Tuning a nanobody against a Cro/CI family regulator

The target is a Cro/CI family transcriptional regulator from Comamonadaceae bacteria, possibly one domain of a longer protein. The site is mostly helical, with a hydrophobic patch bordered by charged and polar groups.

Target sequence: MNLKEYTDKHTQIALAKSIEAAPSFVNQWVKGDRPVPAMYCVAIERVTGGQVTRQELRPDDFWLIWPDLPAPATAGA

Starting nanobody: QVQLQESGGGLVQAGGSLRLSCAASGRTSRIIRMGWFRQAPGKEREFVAAITWLGGLTKYVDSVKGRFTISRDNSKNTVYLEMNSLKPEDTAVYYCGAERLYLNRGPGIDRYAYWGQGTQVTVSS

A model of the two together, with the target as the first chain:
């Protein structure tokens, strides 16, 4: 599930509170105005119980950030 | 600092029911997940069930699915484990654990920073 779908169900304010981020940052991330910082990607994955993953939050570069995650088969192609 | 206190353990006959409680106190604002683990004599502590604080997402070990239900009461910082259709193999010390935001990064059980003292559950045949 992506971040927008998750926050439509559980609200941006509730997510922001759970990860100790400003609600305005969560809104910017949902809109795609700014990338989700790596620290918050991990926090969101954990507070959502894996429903929103680091890969979902950073689809274009997650394998460059987290060496435990393999690149998509079509990355760079 | 978080303190966890389990209660509700005891002796019950096979097929019986028990309800465990785990109350969290102290600096609870960063708790993001609470769970139950159990340890039988001579065995390693195993995962039983967990629930996320945000959204209430539950997970269970396969051997308890359909028999055990985890729930939470955020106003009391308490999680519950309703245990039904108990079997002798459910006999163990049951531990409550809590995962804290930004504290533990290990897999599985190592994600839980805080632990209670445990409560004994004994299921007689």

All binding effects and structures here come from computer prediction, not from experiments. Residues are numbered sequentially along each chain, without an antibody numbering scheme.

All three binding loops of the starting nanobody reach the target. In CDR1, Arg30 forms a salt bridge with target Glu20, and Ile32 rests against Arg46 and Val47. In CDR2, Leu54 meets target Tyr6, Ala14 and Leu15, while Leu57 lies along Gly49 and Gln51. In CDR3, Glu99 pairs with target Arg46, and Leu101 and Tyr102 cover the patch around Ile19 and Ala43.

The first design combines I32L, which shifts the branch of the side chain against target Arg46 and Val47, with L57Q, which puts an amide beside Gly49 and Gln51. The pair is predicted to weaken binding greatly. The nanobody can no longer be placed with confidence, so its new contacts are unknown, though either mutation could disturb close packing.

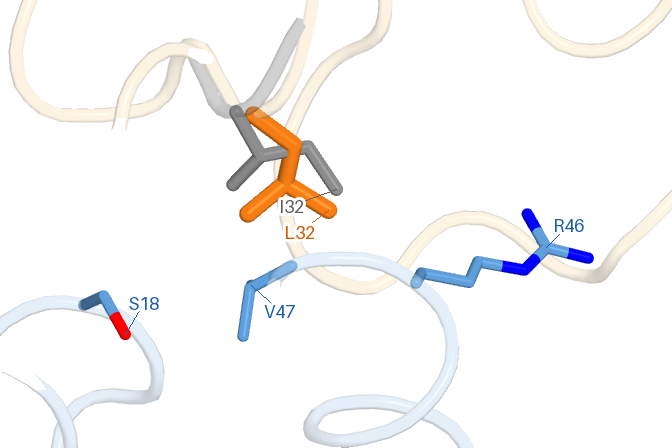
I32L overlaid on the earlier pose, with the old side chain in gray, the new one in orange, and target Ser18, Arg46 and Val47 in blue. Here and below, any dashes link polar atoms that lie close in one sampled model; some don't hold up in repeat predictions, and the text doesn't count them.

Again from the start, T52S trims a residue that grazes target Val47 and Gly49, and R105F replaces an arginine that makes a backbone hydrogen bond with target Arg46. Predicted binding is far weaker, with no reliable pose. The old contacts offer little explanation, since one is marginal and the other involves backbone.

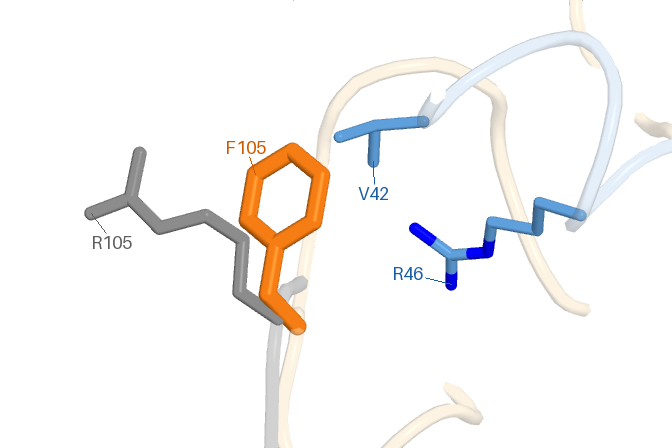
R105F with target Val42 and Arg46.

Next, G55D adds a side chain where glycine only skims target Tyr6 and His10, while R105T puts threonine at the position bonded to target Arg46. This is predicted to strengthen binding, and it becomes the best design so far, with both mutations carried forward. Asp55 hydrogen bonds to target Tyr6 and Gln51 and packs against Tyr6 and His10, whereas Thr105 makes no lasting contact. The aspartate's bonds are a plausible source of the gain, but removing a positive charge near Arg46 may also help.

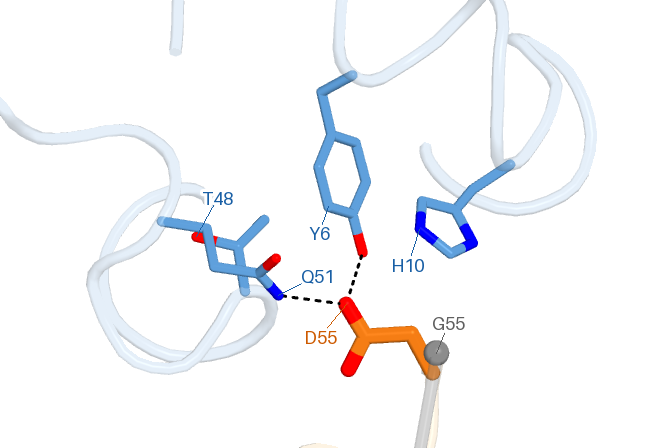
G55D among target Tyr6, His10, Thr48 and Gln51.

On that background, D55T replaces the aspartate bonded to target Tyr6 and Gln51. With it comes Y102M, at a tyrosine that hydrogen bonds to the backbone of target Ile19 and leans on Met39 and Ala43. Binding is predicted to weaken sharply, and no dependable pose emerges. Threonine lacks the carboxylate and methionine the hydroxyl, so polar anchors may be lost in both loops.

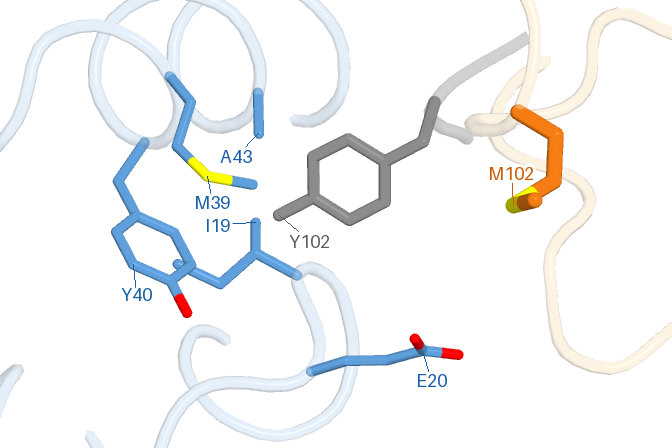
Y102M laid onto the earlier pose near target Ile19, Met39 and Ala43.

Within CDR2, D55L swaps that same aspartate for a nonpolar residue of similar shape, and L57F enlarges the leucine on target Gly49 and Gln51. The prediction is much weaker binding than for the best design so far, with the placement uncertain. Leucine cannot reproduce the aspartate's hydrogen bonds, and a ring may fit poorly against the target's loop.

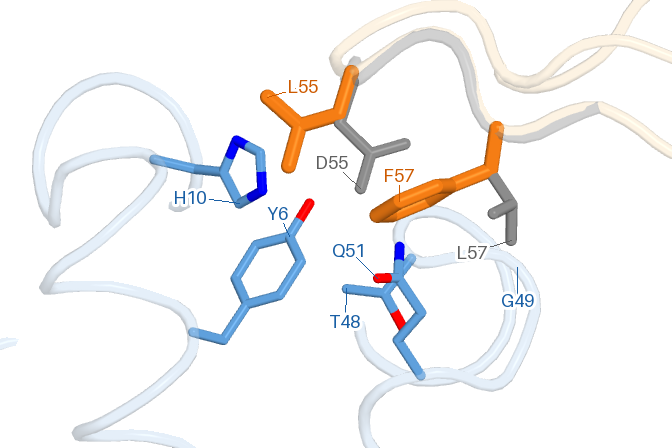
D55L and L57F on the earlier pose, with target Tyr6, His10, Gly49 and Gln51.

Another design introduces phenylalanine twice: L54F at the leucine now touching target Tyr6, Ala14, Leu15 and Ser18, and E99F at the glutamate paired with target Arg46. Together they are predicted to weaken binding severely, leaving no trustworthy pose. The first ring may be too bulky for its spot, and the second cannot form a salt bridge.

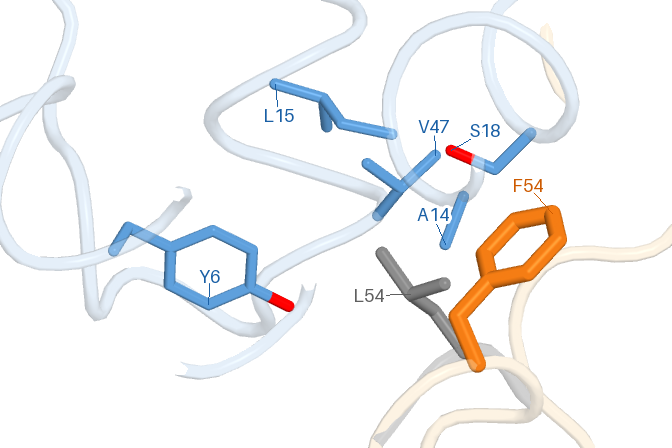
L54F superimposed on the earlier pose beside target Tyr6, Ala14, Leu15 and Ser18.

I32L and L101I exchange isomers, the first against target Arg46 and Val47 and the second against Ile19 and Glu20. Modelled binding weakens drastically, and the nanobody's position is unresolved. Since size and hydrophobicity hardly change, branching probably matters at one or both sites. I32L has now appeared in two large losses, though never alone.

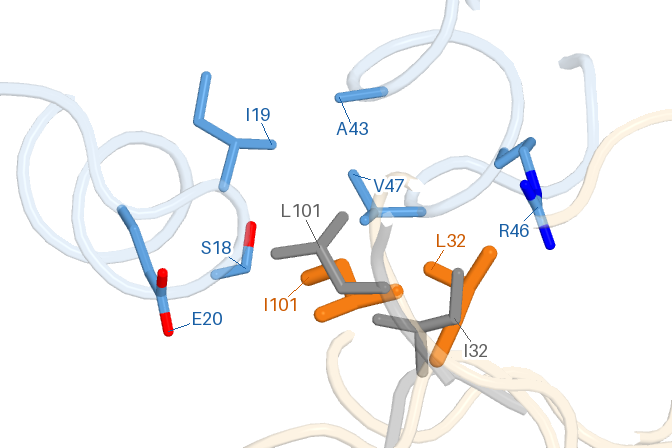
L101I and I32L on the earlier pose, with target Ile19, Glu20, Arg46 and Val47.

N104Q lengthens one CDR3 side chain and R111S shortens another, both in only faint contact with target Arg46. The result is far weaker predicted binding and no convincing pose. The contacts do not explain this, since removing a positive charge near another would ordinarily seem harmless.

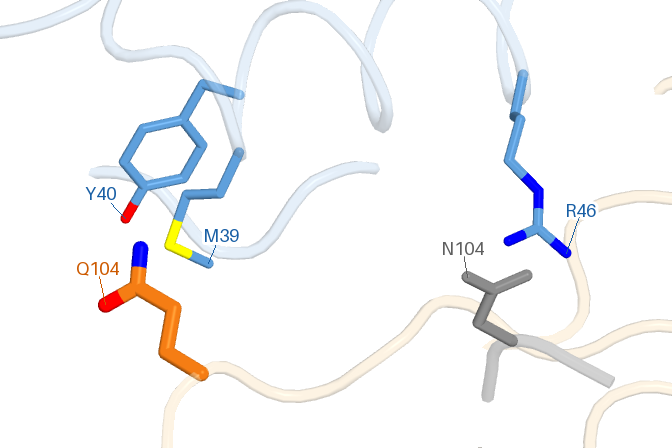
N104Q overlaid on the earlier pose near target Met39, Tyr40 and Arg46.

Y102L removes the ring and hydroxyl that engage target Ile19, Met39 and Ala43, while T105R restores the original arginine at a position with no steady contact. These mutations are predicted to weaken binding by a wide margin, and the new contacts cannot be read reliably. Losing the tyrosine's hydrogen bond is a likely cost, and the arginine may undo part of the earlier gain.

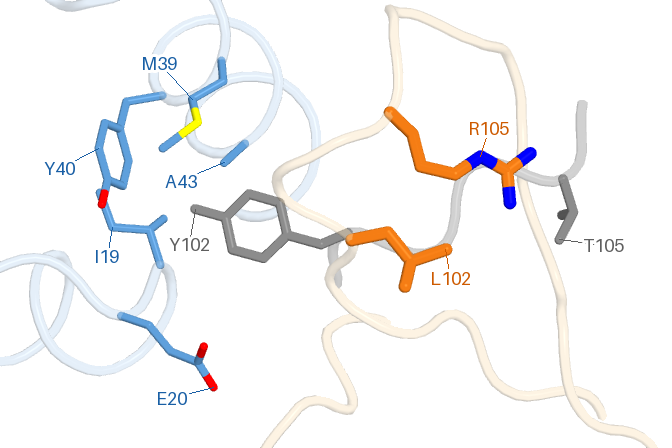
Y102L and T105R with target Ile19, Met39 and Ala43.

D55W puts a large indole where aspartate bonds to target Tyr6 and Gln51, and L101A cuts back the leucine on target Ile19 and Glu20. Expected binding becomes much weaker, without a settled pose. The design may crowd one part of the interface while leaving a gap in another.

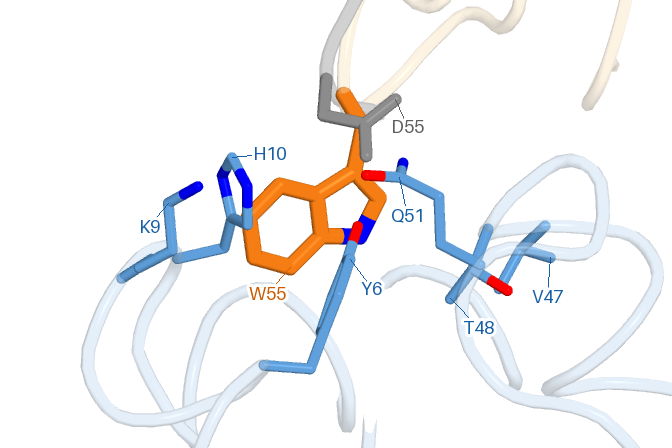
D55W laid onto the earlier pose among target Tyr6, Lys9, His10 and Gln51.

D55M tries a flexible side chain in place of the aspartate at target Tyr6 and Gln51, paired with L57Q at the leucine on Gly49 and Gln51. This is predicted to weaken binding heavily, and the placement is again unclear. Both original residues touch Gln51, so the pair may loosen the hold on that loop.

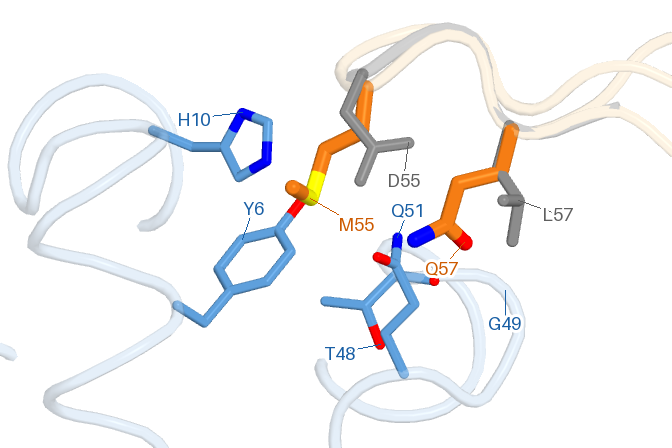
D55M and L57Q on the earlier pose, beside target Tyr6, His10, Gly49 and Gln51.

In CDR3, E99M replaces the charged partner of target Arg46, and Y102I replaces the tyrosine bonded to the backbone of target Ile19. Computed binding falls far below that of the best design so far. No clear pose remains, but neither new side chain can make those polar interactions, suggesting that hydrophobic bulk alone is a poor substitute.

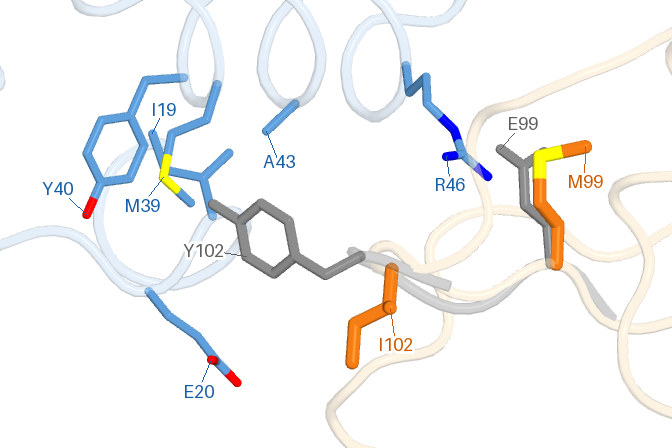
Y102I and E99M overlaid on the earlier pose with target Ile19, Met39, Ala43 and Arg46.

R100I changes an arginine that just brushes target Arg46, and L101G removes the side chain lying on target Ile19 and Glu20. The combination is predicted to weaken binding greatly and yields no credible pose. Glycine gives up packing and may also make CDR3 too flexible, although its effect cannot be separated from that of R100I.

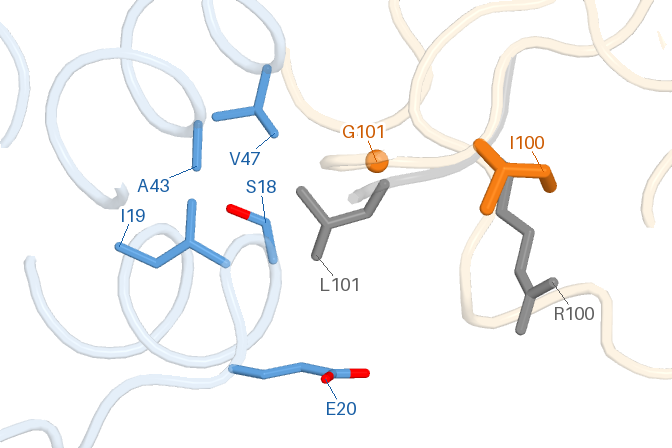
L101G and R100I on the earlier pose, near target Ile19, Glu20 and Ala43.

L101Y instead enlarges the residue on target Ile19 and Glu20, while L103Q makes a position with little contact to target Arg46 polar. A steep drop in predicted binding follows, with the nanobody poorly placed. Smaller, larger and differently branched residues at position 101 have all featured in losses, which hints at a close fit for leucine, though each came with another mutation.

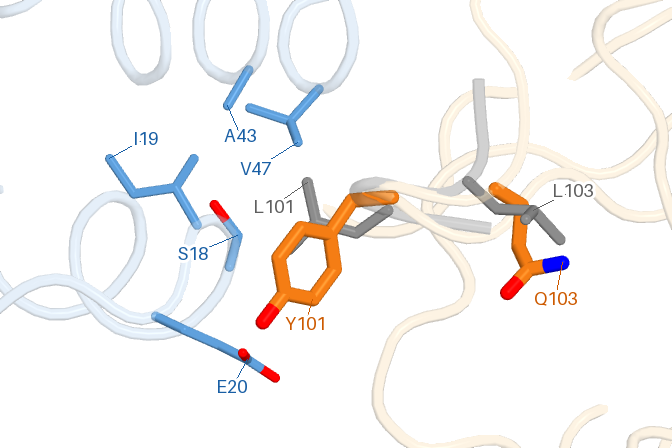
L101Y and L103Q superimposed on the earlier pose with target Ile19, Glu20, Ala43 and Val47.

R30N replaces the arginine paired with target Glu20, and L54R brings a charge to the leucine's place among target Tyr6, Ala14, Leu15 and Ser18. Binding is predicted to weaken dramatically, and no firm pose is found. Asparagine cannot keep the salt bridge, and arginine is probably costly to bury against a largely nonpolar surface.

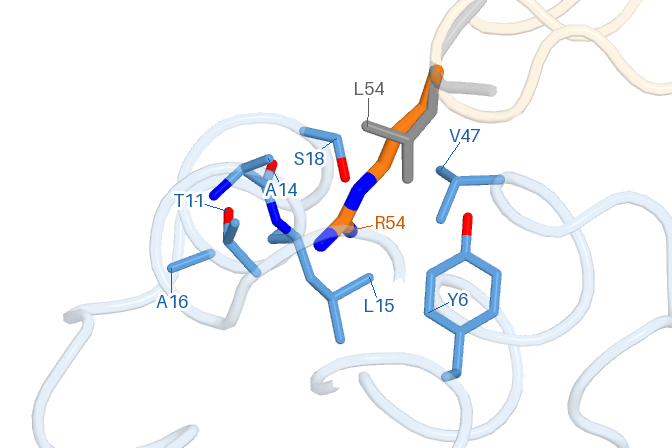
L54R laid onto the earlier pose beside target Tyr6, Ala14, Leu15 and Ser18.

W53M replaces a CDR2 tryptophan with no consistent target contact, and N104Y puts an aromatic ring where asparagine scarcely reaches target Arg46. The pair is predicted to strengthen binding, so both mutations join the best design so far. Tyr104 packs against Arg46, Met53 makes no steady contact either, and the nanobody's Leu54 gains a contact with target Val47. An aromatic face suits arginine's flat, charged group, which may explain the gain, but the smaller residue at position 53 could also help its neighbor settle.

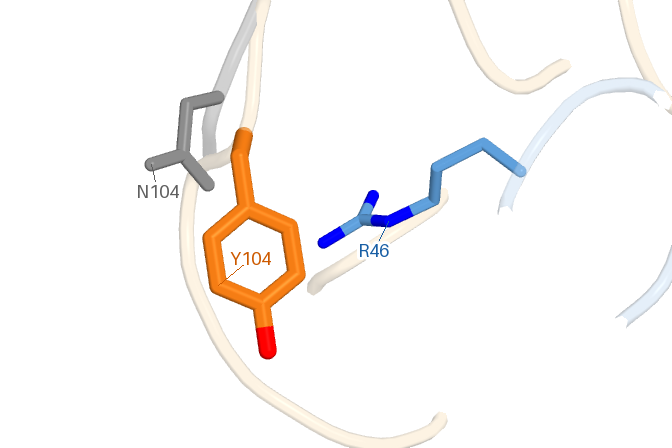
N104Y with target Arg46.

From this design, L57K puts lysine where leucine touches target Gly49 and Gln51, and Y102H shrinks the ring that engages target Ile19, Met39 and Ala43. Predicted binding is much weaker. Lys57 keeps the contact with Gln51 but loses Gly49, and His102 has no stable contact with the target. Histidine is probably too short to reach the Ile19 backbone as tyrosine does, though the lysine may share the cost.

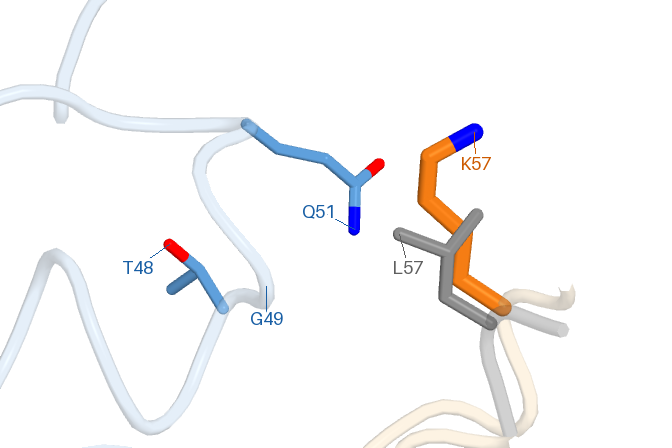
L57K with target Thr48, Gly49 and Gln51.

The best design overall carries W53M, G55D, N104Y and R105T. It is predicted to bind far more strongly than the start, with moderate confidence in the modelled interface.

Final nanobody: QVQLQESGGGLVQAGGSLRLSCAASGRTSRIIRMGWFRQAPGKEREFVAAITMLDGLTKYVDSVKGRFTISRDNSKNTVYLEMNSLKPEDTAVYYCGAERLYLYTGPGIDRYAYWGQGTQVTVSS

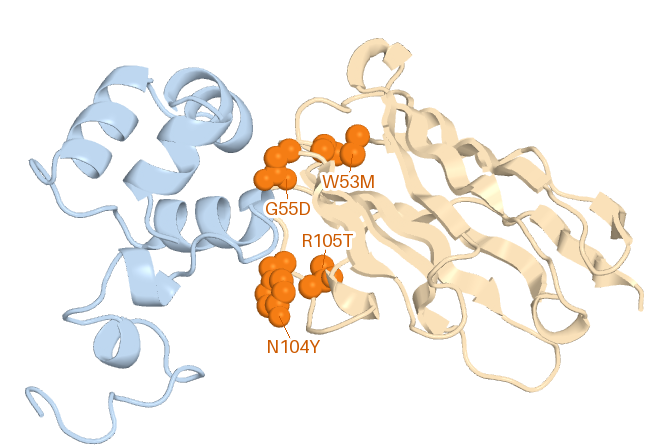
The whole final complex, with the target in pale blue, the nanobody in pale orange and the side chains that differ from the start as orange spheres.

Against this target, the predictions favor closely fitted hydrophobic side chains surrounded by specific polar partners. The nanobody's packing comes from Ile32 on target Arg46 and Val47, Leu54 on Tyr6, Ala14, Ser18 and Val47, Leu57 on Gly49 and Gln51, and Leu101 on Ile19, Glu20 and Ala43. Around them, Asp55 hydrogen bonds to target Tyr6 and Gln51, and Tyr102 reaches the Ile19 backbone while covering Met39 and Ala43. Target Glu20 is matched by the nanobody's Arg30, and target Arg46 by both the charge of Glu99 and the ring of Tyr104.

The predictions disfavor designs that resize or rebranch those hydrophobic residues, make them polar, or give up the salt bridges and side-chain hydrogen bonds. Because mutations always come in pairs here, each single-position preference is an inference. Both predicted gains keep the main side-chain contacts and add a suitable partner where the nanobody had only grazed the target.